Scientist: The surface this nanobody covers is mostly helical, with some adjoining loop, on a bacterial DUF2132 domain-containing protein.

The target sequence is: MTAAQPKNPLHGLTLERIVTDLVACFGWAGLGRRIDIRCFNHEPSIASSLKFLRRTPWAREQVEALYLDTLRAAARPGAATDPDTPRSTPNT

The starting binder is: QVQLQESGGGTVQPGGSLKLSCSAAPERTGSIAIMGWFRQAPGQEREFVAGIMWNSGYPYYADSVKGRFTISRDNAMNAVYLQMNSVKAEDTAVYYCAADRVEGRDGIRIRYDYWGQGTQVTVSS

Here is the predicted structure of the unmutated complex.
């Protein structure tokens, strides 16, 4: 039998959940700037994106790679945080 | 606007367990992309502990806590939890809940724009 054990650290996470998380993180416009494919830039939707990604391995690999990059970025210390952005009430 | 409230901090013995909670105000939770926990000990930089992708529930951890801490979420309660097991003296810190929203202006970077006020965890023998 073909091995059902992928070496992808996203094993068990559906494409729908991955794209949903990426859209929440970046918006469709931000996602389309990061991965320039038509389904992200022209009348984007979860449904049309999944249809394309399921049959297009090179695009799916880019989406999965972006998801891993997003997890790494989210785990960085506050160095990526804008120091001028209020995170609580500034002391007055 | 997202308002975060931590609870569950306290004193715990080395090797013990403690569970932290963070709740978000429900009216704007649809704009949350990521929630996470950071910690800061006196005189040290704030460091990432654990995070969870809000919609999928996919967790990720700092290497220093993998296997000992578990992050989880409760969508119905708009809450995220940090189960701390096998705690060490090095885990002593103020623990902060943080949230990243869908990027509006910058559009390209993960930012934790919303933070709770923190809850103290003290590991003492």
């Amino acid at each position: 039998m073909t091995a059902a054990q992928p070496k992808n650290p996203l094993h068990g996470l559906t494409l729908e959940r991955i794209v949903t998380d990426l859209v929440a993180c970046f918006g469709w416009a931000g996602l389309g700037r990061r991965i320039d494919i038509r389904c992200f830039n022209h009348e984007p939707s979860i449904a049309s994106s999944l249809k394309f990604l399921r049959r297009t391995p090179w695009a799916r690999e880019q989406v999965e790679a972006l998801y891993l990059d997003t997890l790494r970025a989210a785990a960085r210390p506050g160095a990526a945080t804008d120091p001028d952005t209020p995170r609580s009430t500034p002391n007055t | 606007q997202v308002q975060l409230q931590e609870s569950g901090g306290g004193t715990v013995q080395p090797g013990g367990s403690l569970k932290l909670s963070c709740s978000a105000a429900p009216e704007r939770t649809g704009s949350i992309a990521i929630m996470g926990w950071f910690r800061q000990a006196p005189g040290q930089e704030r460091e990432f502990v654990a995070g969870i992708m809000w919609n999928s529930g996919y967790p990720y951890y700092a290497d220093s806590v993998k296997g000992r801490f578990t992050i989880s979420r409760d969508n119905a309660m708009n809450a995220v939890y940090l189960q701390m097991n096998s705690v060490k003296a090095e885990d002593t810190a103020v623990y902060y809940c943080a949230a990243d929203r869908v990027e509006g202006r910058d559009g390209i970077r993960i930012r934790y724009d919303y933070w709770g006020q923190g809850t103290q965890v003290t590991v003492s023998s």

Numbering runs sequentially along each chain, without an antibody scheme. How do the two meet?

Colleague: The binder's CDR2 lies against target Arg17, Asp21 and Leu71, while CDR3 reaches Phe26, Arg34 and Ala74. All structures and outcomes here are computed, not measured.

Scientist: Characterise the effect of Tyr60His+Asp100Ile on binding.

Colleague: Favourable: predicted binding improves, making this candidate the incumbent. In CDR2, His60 keeps the tyrosine's contact with target Leu71 but gives up Ala74 and Ala75. In CDR3, Ile100 grazes target Ala74, where aspartate had no steady contact. Removing a charge beside a nonpolar patch may help, but neither mutation is isolated.

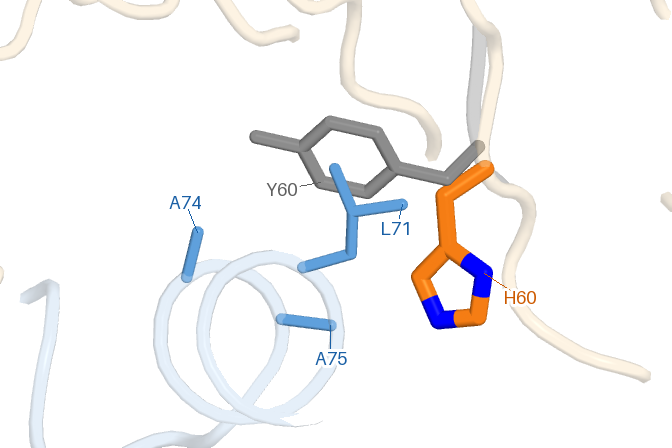
Tyr60His near target Leu71, Ala74 and Ala75, with the old side chain gray, the new one orange and target residues blue. The close-ups each come from a single predicted structure, whose polar contacts are dashed; the description keeps to bonds found in a majority of the models.

Scientist: Is Ile108Arg+Ile110Val better, worse or the same as the incumbent?

Colleague: Worse, by prediction. CDR3 position 108 only brushes target Arg34 either way. Val110 keeps target Phe26, Ala73 and Ala74 but loses Thr70, and the pose shifts. Reduced packing or neighbouring positive charges could be responsible.

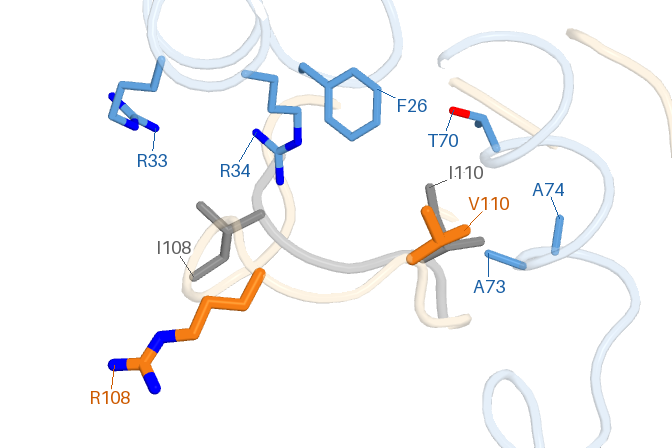
Ile108Arg+Ile110Val with target Phe26, Arg34, Thr70 and Ala74.

Scientist: Should Arg111Leu be avoided?

Colleague: Yes, predicted binding drops sharply. This CDR3 arginine forms a salt bridge with target Asp82. Leucine cannot, and merely skims Gly78, Ala79 and Thr81 as the binder shifts. The charge pair may help position the loop.

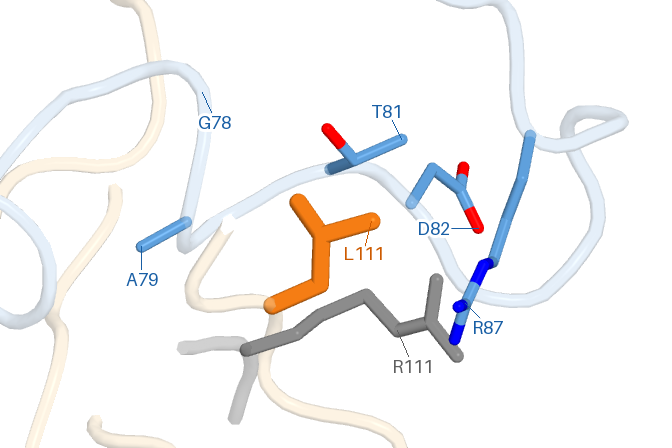
Arg111Leu with target Ala79, Thr81 and Asp82.

Scientist: Tell me if Met53Arg+Tyr58Leu compromises binding.

Colleague: Yes, severely in the prediction, which finds no reliable pose. In the incumbent's CDR2, Met53 rests against target Asp21, Tyr67 and Leu71. Tyr58 contacts target Leu10, Leu13, Tyr67 and Leu71 and hydrogen-bonds to the Pro9 backbone. Either adding a charge or removing a ring could disrupt this largely hydrophobic patch.

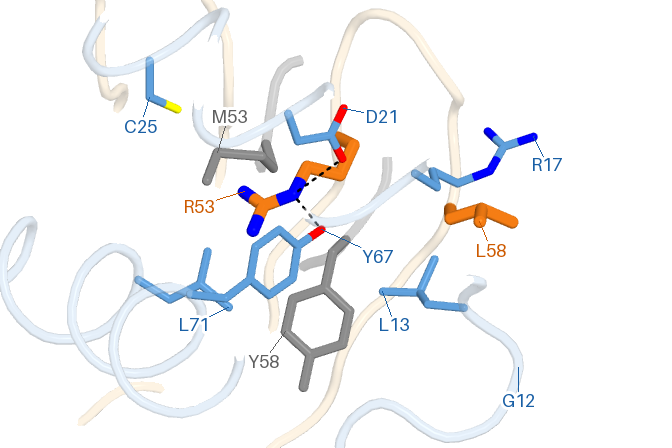
Met53Arg+Tyr58Leu with target Leu13, Asp21, Tyr67 and Leu71.

Scientist: True or false: Arg111Lys+Tyr112Arg makes a weaker binder.

Colleague: True, it is predicted to be far weaker, with no dependable placement. Besides Arg111's salt bridge, this puts at risk CDR3 Tyr112, which lies against target Ala74 and Ala79 and hydrogen-bonds to their backbones. Lysine preserves the charge, so I suspect the lost tyrosine, though the pair cannot establish that.

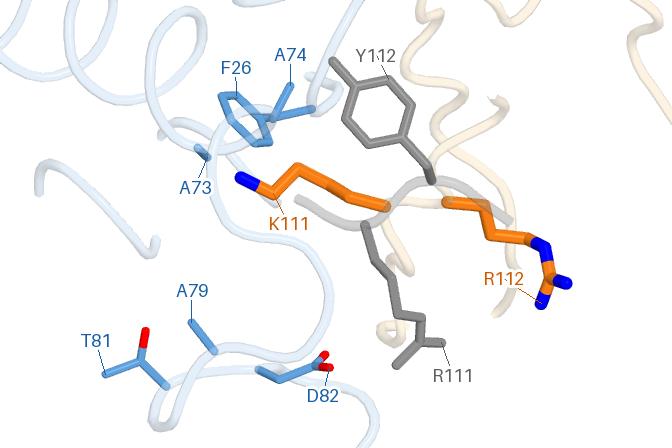
Arg111Lys+Tyr112Arg with target Ala74, Ala79 and Asp82.

Scientist: What does Ile110Val+Arg111Leu do to affinity?

Colleague: It reduces predicted affinity. Val110 loses target Phe26 and Thr70, while Leu111 trades the Asp82 salt bridge for packing against Ala79. The penalty is smaller than for Arg111Leu alone, which the contacts don't clearly explain.

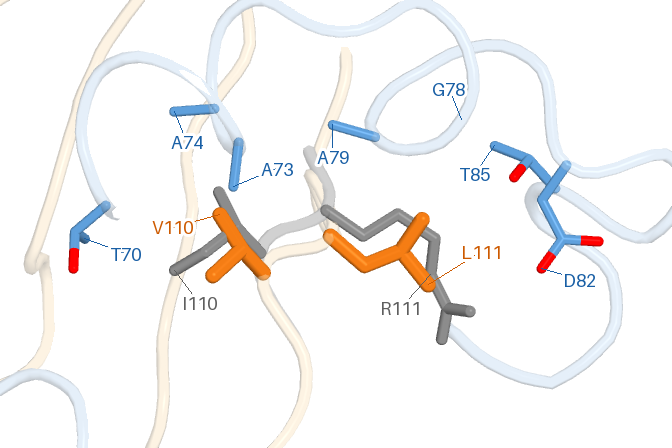
Ile110Val+Arg111Leu with target Thr70, Ala74, Ala79 and Asp82.

Scientist: How would you characterise Ser56Asp?

Colleague: Very unfavourable: modelled binding suffers badly. This CDR2 serine touches target Arg17 and hydrogen-bonds to Asp21 and Tyr67. Aspartate gains a salt bridge with Arg17, but loses those hydrogen bonds, and the binder moves. A small neutral hydroxyl probably fits beside Asp21 better than another negative charge.

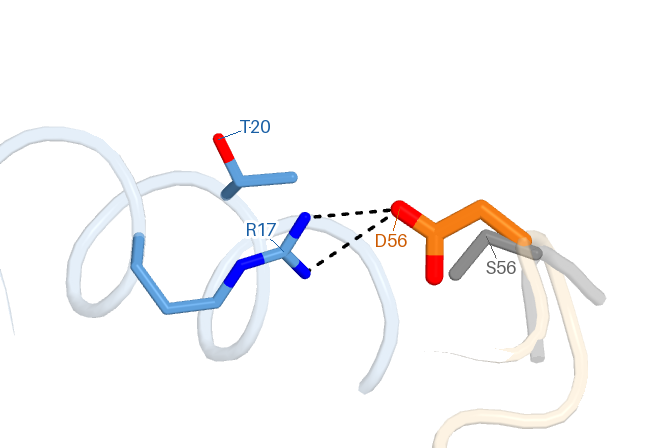
Ser56Asp with target Arg17 and Thr20, the old binder laid onto the new pose.

Scientist: Is Tyr58Ser+Gly107Pro better, worse or the same?

Colleague: Far worse, as computed. Of the tyrosine's target partners, Ser58 retains only Leu13. In CDR3, Pro107 settles against target Phe26, which glycine hardly reached, and the pose changes. Lost aromatic packing and a stiffer loop are both plausible causes.

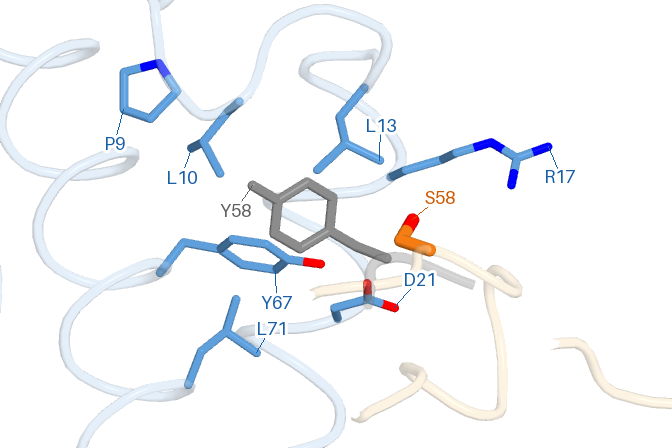
Tyr58Ser with target Pro9, Leu10, Leu13, Tyr67 and Leu71.

Scientist: Should Ile34Tyr be avoided?

Colleague: No, it boosts predicted binding and joins the incumbent. This CDR1 isoleucine scarcely reaches target Thr70 and Ala74, whereas tyrosine packs against Ala74, probably filling spare room over that small side chain. Binder Ala33 and Glu103 also gain contacts with target Ala24.

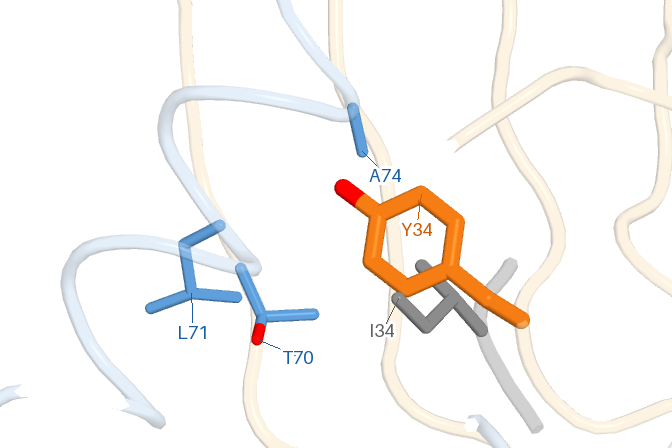
Ile34Tyr with target Thr70, Leu71 and Ala74.

Scientist: Does Ile108Val compromise binding?

Colleague: No, predicted binding is about the same, so the incumbent stays. Isoleucine brushes target Arg34, and valine hydrogen-bonds to it through the binder's backbone, a bond that needs no particular side chain.

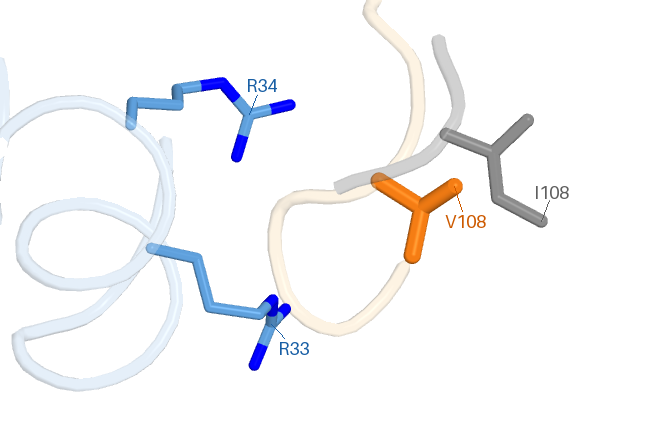
Ile108Val with target Arg33 and Arg34.

Scientist: True or false: Tyr58Pro+Tyr112His weakens binding.

Colleague: True, drastically in the model, leaving no trustworthy pose. It removes both the ring against target Leu10, Leu13, Tyr67 and Leu71 and the tyrosine over Ala74 and Ala79. Proline may also distort CDR2, but the blame can't be divided.

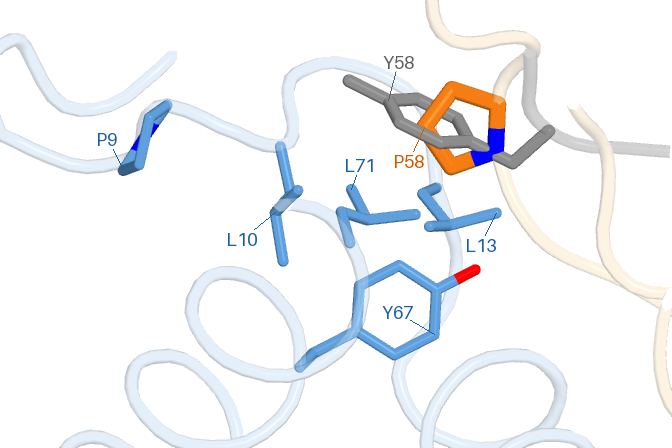
Tyr58Pro with target Leu10, Leu13, Tyr67 and Leu71, the variant laid onto the earlier design's pose.

Scientist: What does Tyr58Trp+Arg101Ser do to affinity?

Colleague: It leaves predicted affinity about level, and isn't kept. Trp58 holds target Leu10, Leu13 and Tyr67, though not Leu71. CDR3 Arg101 only grazes target Ala24, and serine has no steady contact. Set beside the leucine, serine and proline candidates, this suggests position 58 needs a large aromatic ring.

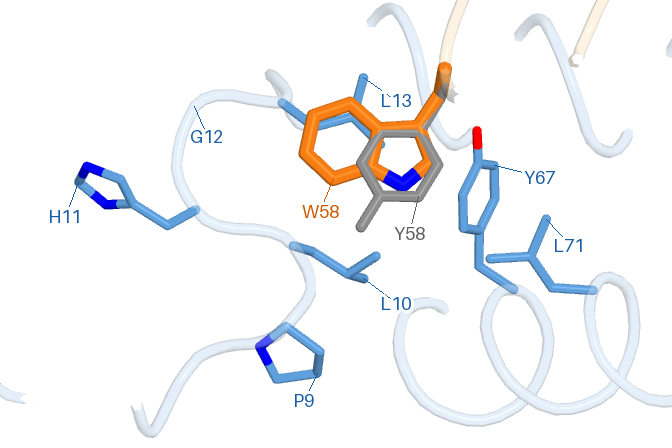
Tyr58Trp with target Leu10, Leu13, Tyr67 and Leu71.

Scientist: Characterise the effect of Ser56Arg.

Colleague: Strongly unfavourable for predicted binding, with no credible pose. Serine hydrogen-bonds to target Asp21 and Tyr67; arginine could pair with Asp21 but is bulky and would neighbour Arg17. Since both charges fare badly, the site seems to need something small and neutral.

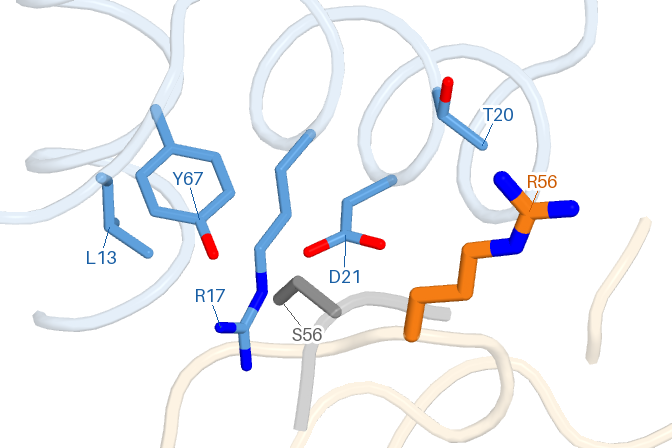
Ser56Arg with target Arg17, Asp21 and Tyr67.

Scientist: Is Gly104Ala+Tyr112Arg better, worse or the same as the incumbent?

Colleague: Much worse, by prediction. Arg112 loses the tyrosine's packing and hydrogen bonds, only skimming target Ala79. CDR3 position 104 swaps a faint contact with target Cys25 for one with Asp84 as the binder shifts. Suspicion again falls on replacing Tyr112, though losing a flexible glycine could contribute.

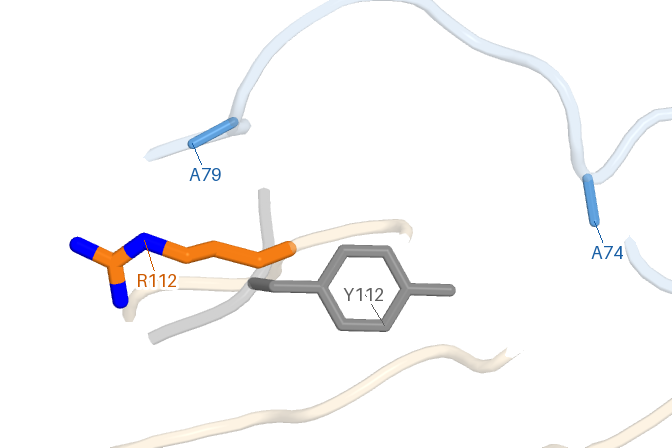
Tyr112Arg with target Ala74 and Ala79.

Scientist: Should Tyr34Phe+Ile108Gln be avoided?

Colleague: No, predicted binding improves, and this becomes the incumbent. Phe34 packs against target Ala74 as tyrosine does, so the hydroxyl looks dispensable. Where isoleucine brushes target Arg34, Gln108 bonds to it through its backbone and also hydrogen-bonds to target Arg87. This candidate alone cannot say which mutation helps.

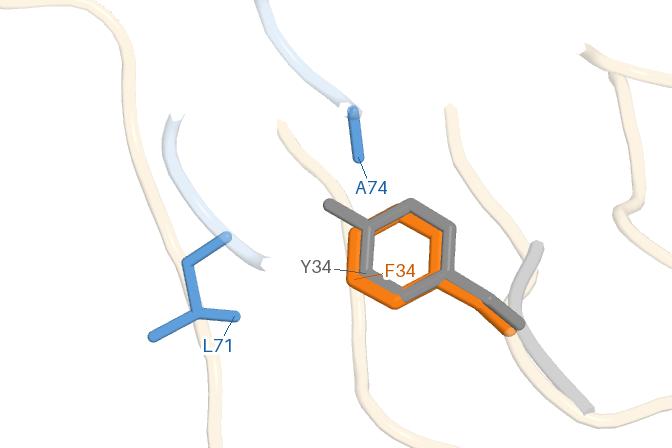
Tyr34Phe with target Leu71 and Ala74.

Scientist: Tell me if Gln108Val compromises binding.

Colleague: No, modelled binding is essentially intact, and the incumbent keeps glutamine. Valine loses the bond to target Arg87 but retains the backbone bond to Arg34, while binder Gly107 gains one with target Phe26. Since valine matches both isoleucine and glutamine, the preceding gain may owe more to Phe34.

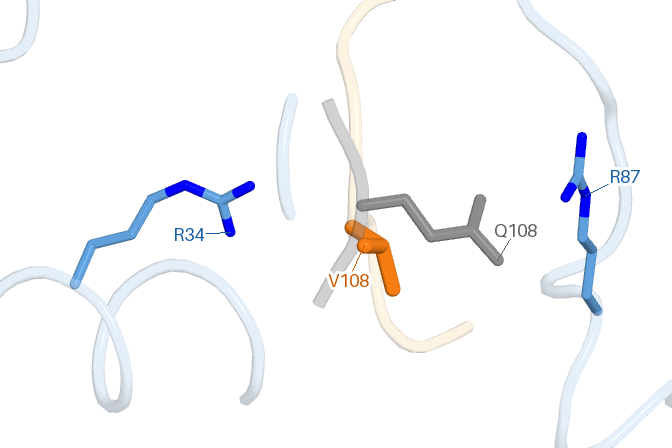
Gln108Val with target Arg34 and Arg87.

Scientist: True or false: Ala33Gly+Met53Leu makes a weaker binder.

Colleague: True, far weaker in the prediction, and the pose becomes uncertain. CDR1 Ala33 sits against target Ala24 and Cys25, while Met53 nestles among Asp21, Cys25, Tyr67, Thr70 and Leu71. Glycine removes a methyl group, and branched leucine may not fit where flexible methionine does. Either could matter.

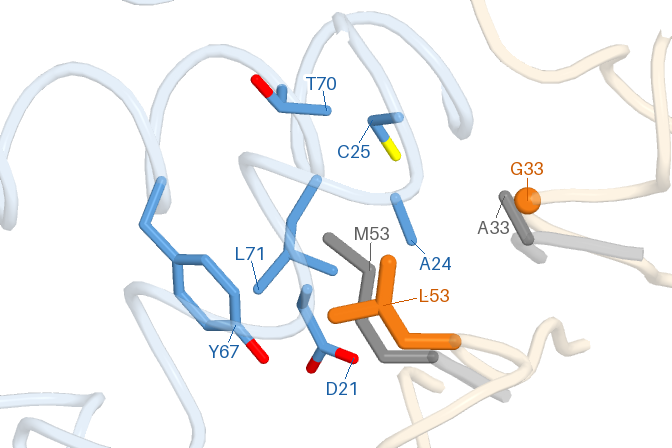
Ala33Gly+Met53Leu with target Ala24, Cys25, Tyr67 and Leu71.

Scientist: What does Tyr112Leu do to affinity?

Colleague: It greatly reduces predicted affinity, and no convincing pose emerges. This mutation isolates the tyrosine covering target Ala74 and Ala79. Hydrophobicity alone seems insufficient: the ring, the hydroxyl that can bond to Ala74's backbone, or both appear necessary, consistent with the arginine and histidine candidates.

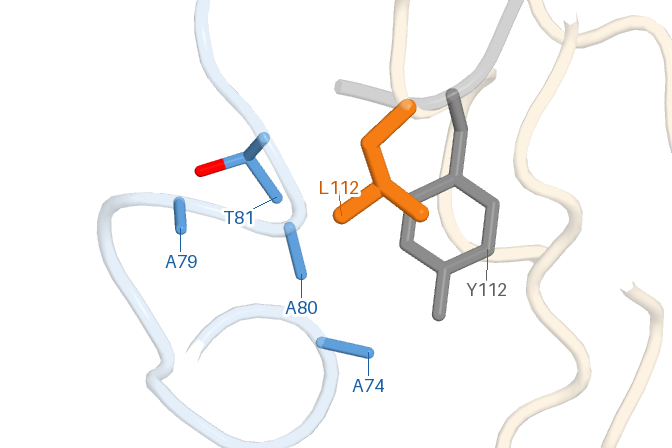
Tyr112Leu with target Ala74, Ala79 and Ala80.

Scientist: Characterise the effect of Arg111Leu+Asp113Lys.

Colleague: Very unfavourable: computed binding falls steeply. In this incumbent Arg111 only grazes target Ala79 and Asp82, so a lost salt bridge can't be the whole explanation. Leu111 brushes target Thr81. In CDR3, Lys113 hydrogen-bonds to the target's Ala74 and Arg76 backbones, where aspartate had no steady contact. However, the pose shifts and binder Ala33 loses target Ala24 and Cys25.

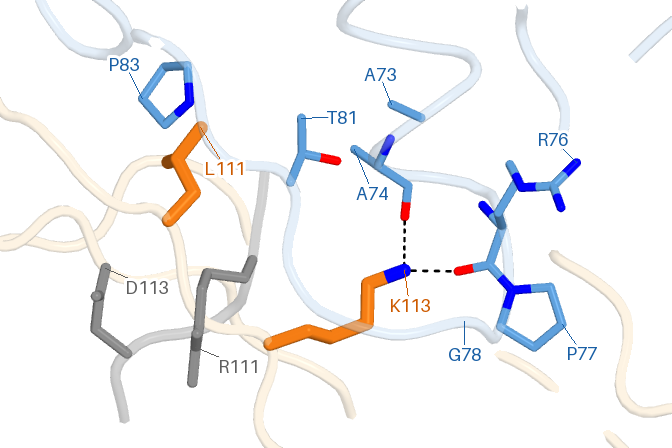
Arg111Leu+Asp113Lys with target Ala74, Arg76 and Thr81.

Scientist: Which design comes out best overall?

Colleague: The one carrying Ile34Phe+Tyr60His+Asp100Ile+Ile108Gln. It is predicted to bind far better than the start, with a confidently modelled interface.

Its sequence is: QVQLQESGGGTVQPGGSLKLSCSAAPERTGSIAFMGWFRQAPGQEREFVAGIMWNSGYPHYADSVKGRFTISRDNAMNAVYLQMNSVKAEDTAVYYCAAIRVEGRDGQRIRYDYWGQGTQVTVSS

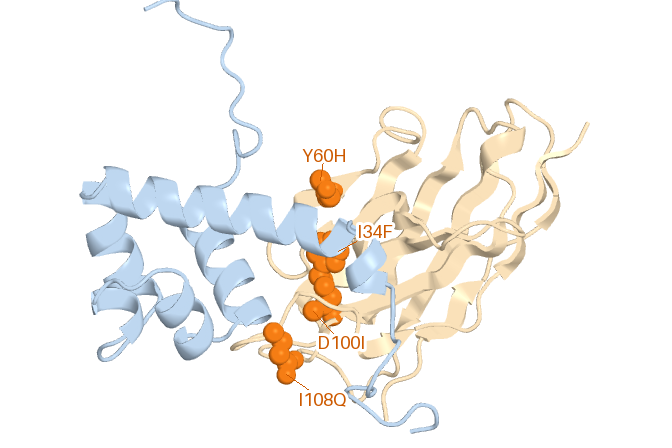
The whole final complex, with the target pale blue, the binder pale orange and side chains that differ from the start as orange spheres.

Scientist: What does this target want from a binder?

Colleague: The predictions favour a small neutral hydrogen-bonder, serine, at binder position 56 beside target Asp21 and Tyr67, and tyrosine at 112 over target Ala74 and Ala79. They favour an aromatic ring at binder 34 against Ala74, and arginine over leucine at 111, near Asp82.

Paired mutations give less certain support for a large aromatic at binder 58 against the target's leucine-rich patch, and for keeping Ala33, Met53 and Ile110 for close nonpolar packing. His60 and Ile100 are favoured as a pair. Binder position 108 accepts isoleucine, valine or glutamine.

The predictions argue against a charge at 56, replacing Tyr112, or shrinking the side chains that cover hydrophobic surface. A new salt bridge or hydrogen bond is no reason to keep a mutation when it comes with a displaced binder and lost packing.